# A minibinder against a CS domain-containing protein

The target was a CS domain-containing protein from Mesangiospermae.

Target sequence: MSEKLAPEKRHSFFHGSQKVFEWDQTLEEVNVYITLPPNVPTKLFYCKIQSKHVEVGIKGNPPYLNHDLSCPVKTDSSFWTLEDDTMHITLQKREKGYTWSSPIVGEGQLDPYSTDLEQKRLMLQRFQEEASNCSFFQLS

Starting binder: RARIIIMAGDDNQVFDVSDPSYRSQYRRLGRRFERRAAEYAASGDGDSRTRRRLLRLAAILYEAAQ

A model of the two together, with the target as the first chain:
Amino acid sequence: MSEKLAPEKRHSFFHGSQKVFEWDQTLEEVNVYITLPPNVPTKLFYCKIQSKHVEVGIKGNPPYLNHDLSCPVKTDSSFWTLEDDTMHITLQKREKGYTWSSPIVGEGQLDPYSTDLEQKRLMLQRFQEEASNCSFFQLS
Amino acid sequence: RARIIIMAGDDNQVFDVSDPSYRSQYRRLGRRFERRAAEYAASGDGDSRTRRRLLRLAAILYEAAQ
Repeated sequence: MSEKLAPEKRHSFFHGSQKVFEWDQTLEEVNVYITLPPNVPTKLFYCKIQSKHVEVGIKGNPPYLNHDLSCPVKTDSSFWTLEDDTMHITLQKREKGYTWSSPIVGEGQLDPYSTDLEQKRLMLQRFQEEASNCSFFQLS
Repeated sequence: RARIIIMAGDDNQVFDVSDPSYRSQYRRLGRRFERRAAEYAASGDGDSRTRRRLLRLAAILYEAAQ
């Protein structure tokens, strides 16, 4: 039976029993999703993206996240948005095609077997997306 | 409820698109996001998800500018 990888490809990062963020990746990007408290004025949230570091927090408070990134990113094309009380950080991989086992150093690493499966899943998803988006015969 | 807060590069610009007093700024920001989407495609890093996300954000901003 042909199996597509389900939405469960989004990984959760926990500190103790508390989910801190979710993340996923493509061959080119790492996405980090943080649910924000709704009672904080939106303008107080910040995200600082550096080549090997990310900091997220509320102005005037200790950072919520303050971690080294697993691999370098292109700061010029990395960005973040706030949508529906979720901060969505998109990090552009400097070395595209390299599969990350975690967004951050030292915690939440996928084991080597799971990382290899992630890479195979990303390659398959890319081929499936290219087949679906390659609608040349449908347009002509 | 969508609160669209948009950051690009070194500029931290935060907008609630339900506020009509910033229509010209929404149109300019929408064009900026379209340009960013085109730059992703031109660089060869064109992840279709991120290009579509940027174009969707631009469309929201253009609608807010009407």

All structures and changes in binding described here were computed, not measured.

## The binder's helices and the target's sheet

R36P/R49Y was likely to be highly detrimental to binding, relative to the starting design. Binder Arg36, in the first helix, had only grazed target Ser77 and Ser78, while Arg49, in the second, had formed a salt bridge with target Asp24. The variant could not be placed reliably on the target. Proline may have distorted the helix, and tyrosine could not replace the charge pair, but their effects were not separable.

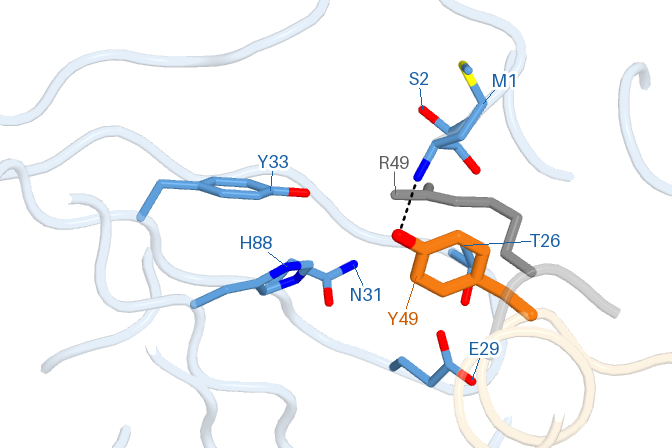
R49Y is shown with target residues including Thr26, Glu29 and Tyr33, with the old side chain gray, the new one orange and target residues blue. Throughout, dashed lines are the polar contacts of just the one model drawn; a bond that most other predictions lack is treated as absent in the text.

With R49E/R53H in place, the binder was predicted to underperform the starting design, and its binding mode became uncertain. Binder Arg53, also in the second helix, had lain against target Phe79 and His88, hydrogen-bonded to Thr81, His88 and Thr90, and paired with Glu83. The shorter, mostly neutral histidine probably could not span that network, while glutamate at 49 risked repulsion from target Asp24.

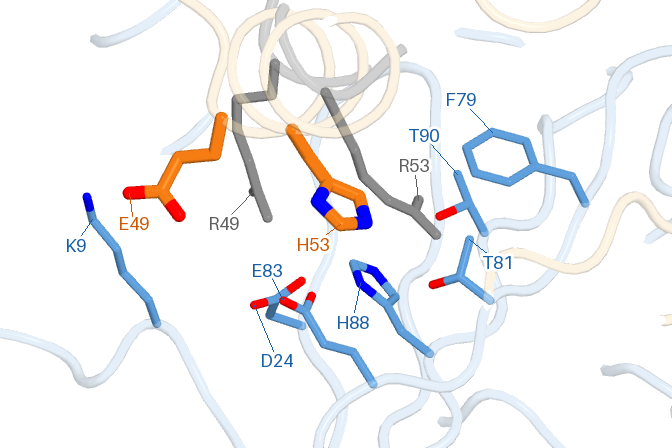
R49E and R53H are shown with target Asp24, Phe79, Thr81, Glu83, His88 and Thr90.

R36Y/T50I left modelled binding about level and was not retained. Binder Tyr36 rested on target Asp76 and Ser77 and hydrogen-bonded to the Asp76 backbone. In the second helix, Ile50 kept threonine's packing against target Glu29 but lacked the hydroxyl for its hydrogen bond. Gain and loss may have cancelled.

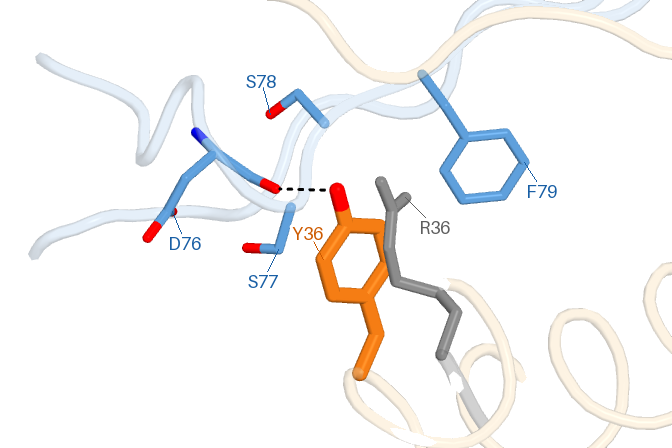
R36Y is shown with target Asp76, Ser77, Ser78 and Phe79.

R53A made predicted binding deteriorate sharply versus the starting design, leaving no dependable model of the complex. This single substitution isolated binder Arg53. A methyl group could supply neither its long packing surface nor its charged, hydrogen-bonding tip, suggesting that the arginine anchored the helix to the target's sheet.

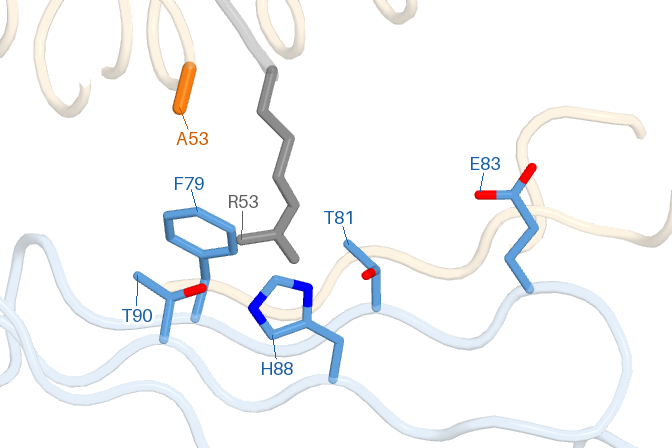
R53A is shown with target Phe79, Thr81, Glu83, His88 and Thr90.

R53H/L57K was likely to be very damaging as well, and again the binder's placement was unresolved. Binder Leu57, one turn beyond Arg53, had lightly touched target Thr81 and Glu83. Lysine there might have offered Glu83 a new positive partner, but it evidently did not compensate for the missing arginine.

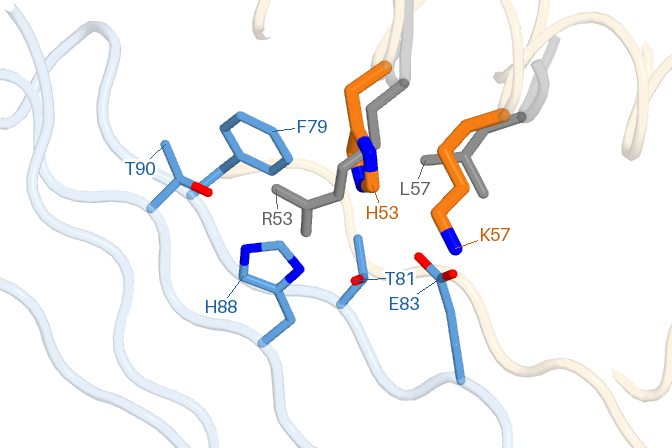
R53H and L57K, laid onto the earlier design's pose, are shown with target Phe79, Thr81, Glu83, His88 and Thr90.

Carrying R53W, the binder fell short of the starting design in the predictions and found no convincing orientation. Tryptophan offered ample surface for target Phe79 and His88, but no charge and only one side-chain hydrogen-bond donor. Bulk alone apparently could not replace arginine's polar network.

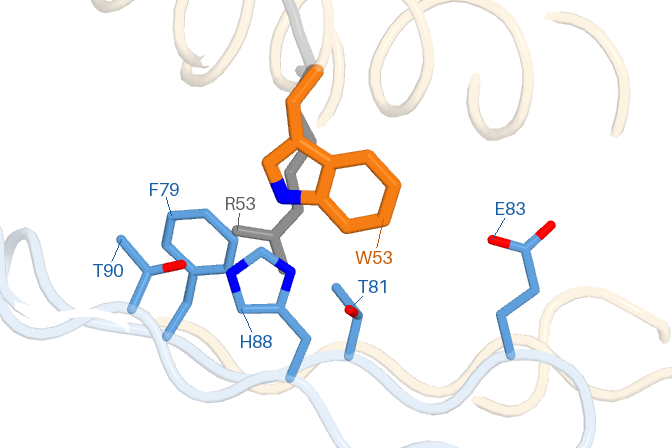
R53W is shown with target Phe79, Thr81, Glu83, His88 and Thr90.

## The paired strands and the flanking loops

A8M/D45R raised modelled binding and became the working design. In the binder's first strand, Ala8 had made no lasting contact, whereas Met8 reached target Ser77 and Phe79. In the loop between the helices, Asp45 had paired with target Lys96; Arg45 instead formed a salt bridge with Glu28, despite lying near the like-charged Arg126. Binder Tyr40 also gained contact with target Glu29, and Arg49 a salt bridge with target Glu8. Either the added packing or the new charge pairing could have been responsible.

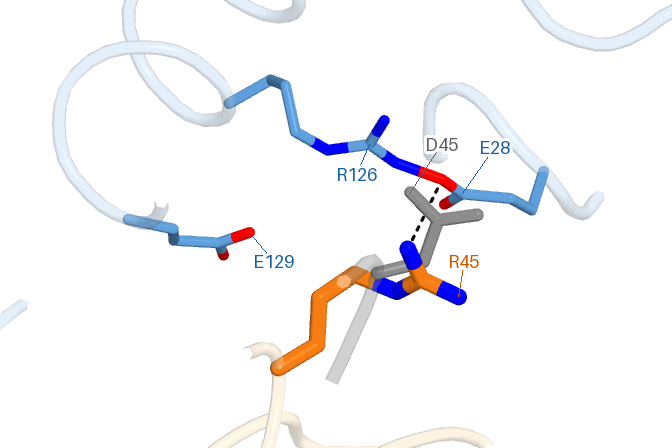
D45R is shown with target Glu28, Arg126 and Glu129, with the old binder laid onto the new pose.

I4M/I5W weakened predicted binding versus the working design. Binder Met4 touched target Glu83, as isoleucine had. Trp5 preserved the backbone pairing with target Leu82 and added a hydrogen bond to Thr42 and contact with Lys43, but lost Ile5's packing on Trp80. The compact, β-branched isoleucine may have suited this strand better, although position 4 could also have contributed.

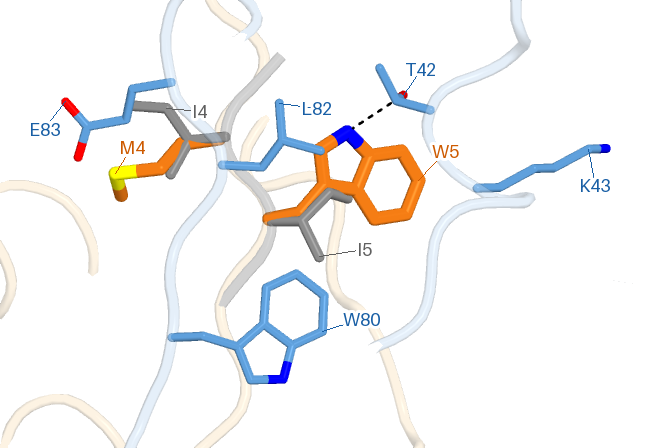
I4M and I5W are shown with target Thr42, Lys43, Trp80, Leu82 and Glu83.

G9A/D47R was likely to benefit binding and was carried forward. Just past the binder's strand, Ala9 kept glycine's backbone hydrogen bond to target Ser78 and set its methyl against Ile49, Thr75 and Ser78. Binder Asp47 had sat near the like-charged target Glu129; Arg47 lay against that residue and hydrogen-bonded to Ser132. Filling a small hollow and relieving repulsion were both plausible gains. Binder Arg3, Ile6 and Arg36 also picked up contacts, while Val14 left target Trp80.

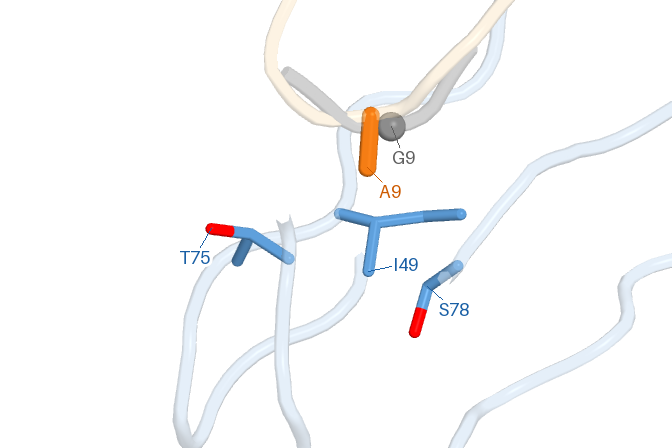
G9A is shown with target Ile49, Thr75 and Ser78.

With R36Y/G46L, the binder was expected to outperform the working design, and it took that role. Binder Tyr36 stayed against target Ser77, exchanging arginine's hydrogen bond to Gln92 for one to the Asp76 backbone. Leu46 reached target Asn133 where glycine had made no stable contact, and the neighboring Gly44 backbone also bonded to Asn133, though binder Ile6 lost touch with target Thr81. R36Y had earlier been part of a neutral pair, so the gain might have come from Leu46, or from tyrosine without the accompanying T50I.

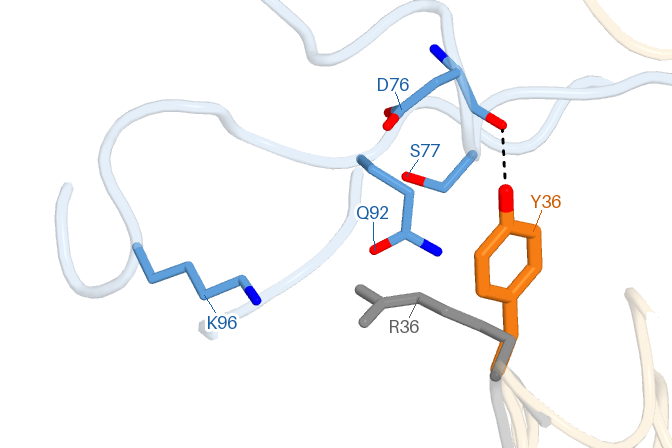
R36Y is shown with target Asp76, Ser77, Gln92 and Lys96.

## Around target residues 75 to 80

M7E/A9E brought modelled binding down from the working design. In the binder's strand, Glu7 retained methionine's backbone pairing and packing with target Trp80 and added a hydrogen bond to it. Glu9, however, lost alanine's contact with target Ile49 and its backbone bond to Ser78, and binder Asp10 came away from target Thr75. A long, charged side chain probably fitted poorly where a methyl had sufficed, though the charge at position 7 may also have cost something.

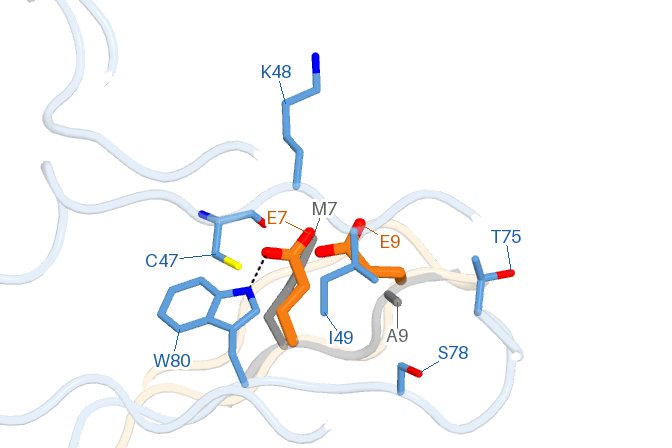
M7E and A9E are shown with target Cys47, Lys48, Ile49, Thr75, Ser78 and Trp80.

A9G/R32G caused a steep fall in predicted binding. Binder Gly9 merely brushed target Thr75 and Ser78, and Gly32, in the first helix, lost arginine's hydrogen bond to the target Asp76 backbone. Binder Asp10 also withdrew from target Thr75 and Asp76, and Phe33 from Phe79. Two flexible glycines may have loosened both the loop and the helix. Earlier designs with Gly9 had kept the Ser78 backbone bond, so its loss probably involved more than that substitution.

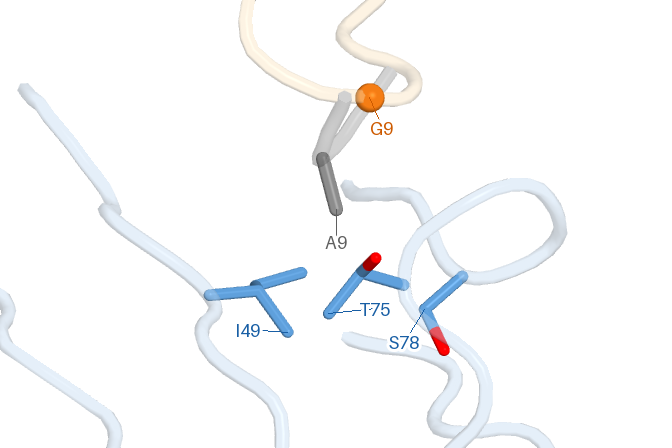
A9G is shown with target Ile49, Thr75 and Ser78.

M8S/R32N was likely to be severely detrimental relative to the working design. Binder Ser8 gave up methionine's packing on target Ser77 and Phe79, Asn32 made no persistent contact, and Asp10 again left target Thr75. Both variants that shortened Arg32 thus fared very badly, suggesting that its reach to the Asp76 backbone mattered, although neither changed it alone.

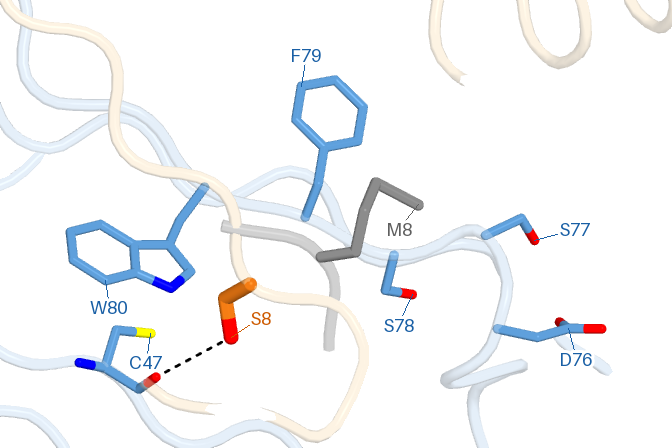
M8S is shown with target Cys47, Asp76, Ser77, Ser78, Phe79 and Trp80.

## The interhelical loop, the strand and the first helix

With S48A, the binder was predicted to trail the working design. Its loop residue Ser48 had only skimmed target Glu29 and Glu129, and alanine made no sustained contact. Binder Tyr40 lost its packing on target Glu29 and Arg53 its bond to the His88 backbone, while Ile6 regained Thr81. The direct contacts explained little; the serine hydroxyl may have helped to cap the start of the second helix.

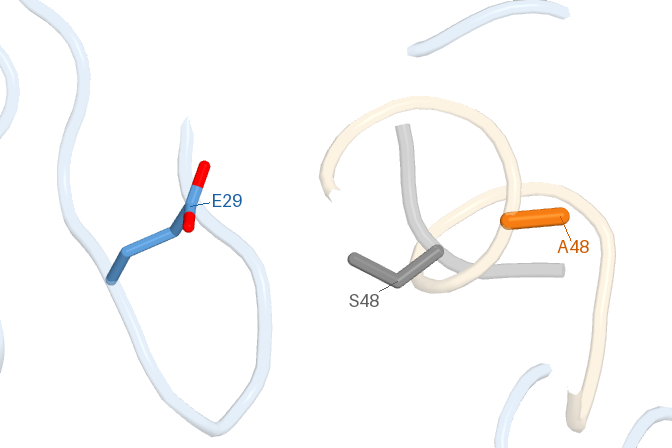
S48A is shown with target Glu29.

M7Q moved modelled binding up and entered the working design. Binder Gln7 kept the backbone pairing and packing with target Trp80 and added a hydrogen bond to it. Glu7 had made the same contacts, so the earlier setback probably arose from Glu9 or from glutamate's charge. As with S48A, binder Ile6 regained target Thr81 and Arg53 lost its bond to the His88 backbone, so those shifts were unlikely to have decided either outcome.

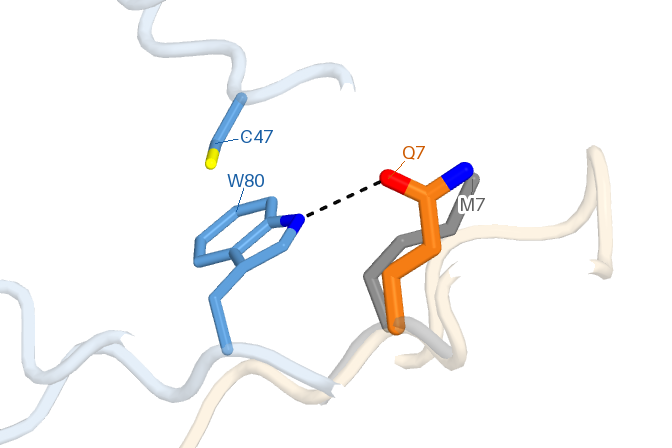
M7Q is shown with target Cys47 and Trp80.

M8L/Y36H held predicted binding roughly steady and was not adopted. Binder Leu8 made only glancing contact with target Ser78 and Phe79. His36 lay against target Ser77 and Gln92 without tyrosine's bond to the Asp76 backbone, and binder Asp10 lost its backbone bond to target Thr75. These losses did not explain the level result, which suggested some latitude at both positions.

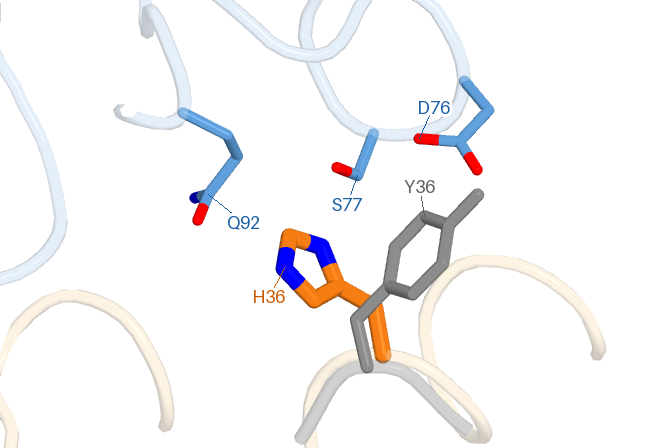
Y36H is shown with target Asp76, Ser77 and Gln92.

## The interface as a whole

The best design carried M7Q/A8M/G9A/R36Y/D45R/G46L/D47R. It was predicted to bind far better than the starting design, with a confidently modelled interface.

Final binder: RARIIIQMADDNQVFDVSDPSYRSQYRRLGRRFERYAAEYAASGRLRSRTRRRLLRLAAILYEAAQ

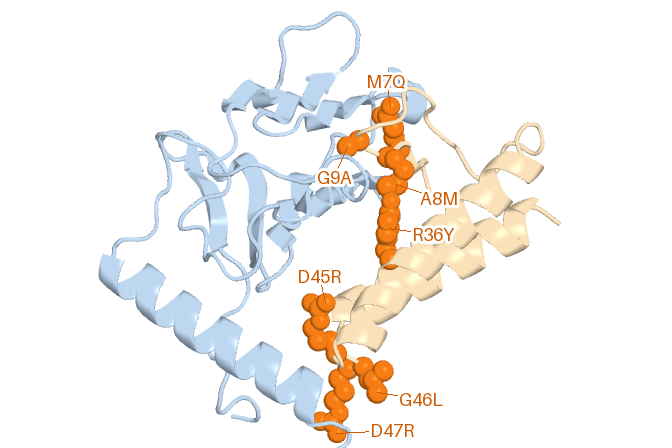
The final complex is shown with the target pale blue, the binder pale orange and side chains that differ from the start as orange spheres.

The predictions favored a binder that paired its backbone with target Leu82, Trp80 and Ser78 through positions 5, 7 and 9. Along that stretch they favored isoleucine at 5, a neutral hydrogen-bonding glutamine at 7, a sizeable nonpolar residue at 8 and a small alanine at 9.

On the helices, the clearest preference was for Arg53, spanning target Phe79, Thr81, His88 and Thr90, with binder Phe33, Leu54 and Leu57 also covering Phe79. Arg32 and Tyr36 held the target Asp76 backbone, although histidine appeared tolerable at 36. Between the helices, the favored designs kept Ser48, set Leu46 against target Asn133, and had arginines rather than aspartates at 45 and 47, near target Glu28 and Glu129.

The predictions argued most directly against replacing Arg53 or removing the hydroxyl of Ser48. On the evidence of paired substitutions only, they also discouraged shortening Arg32, placing proline in the first helix, and introducing tryptophan at 5, serine at 8 or glutamate at 9.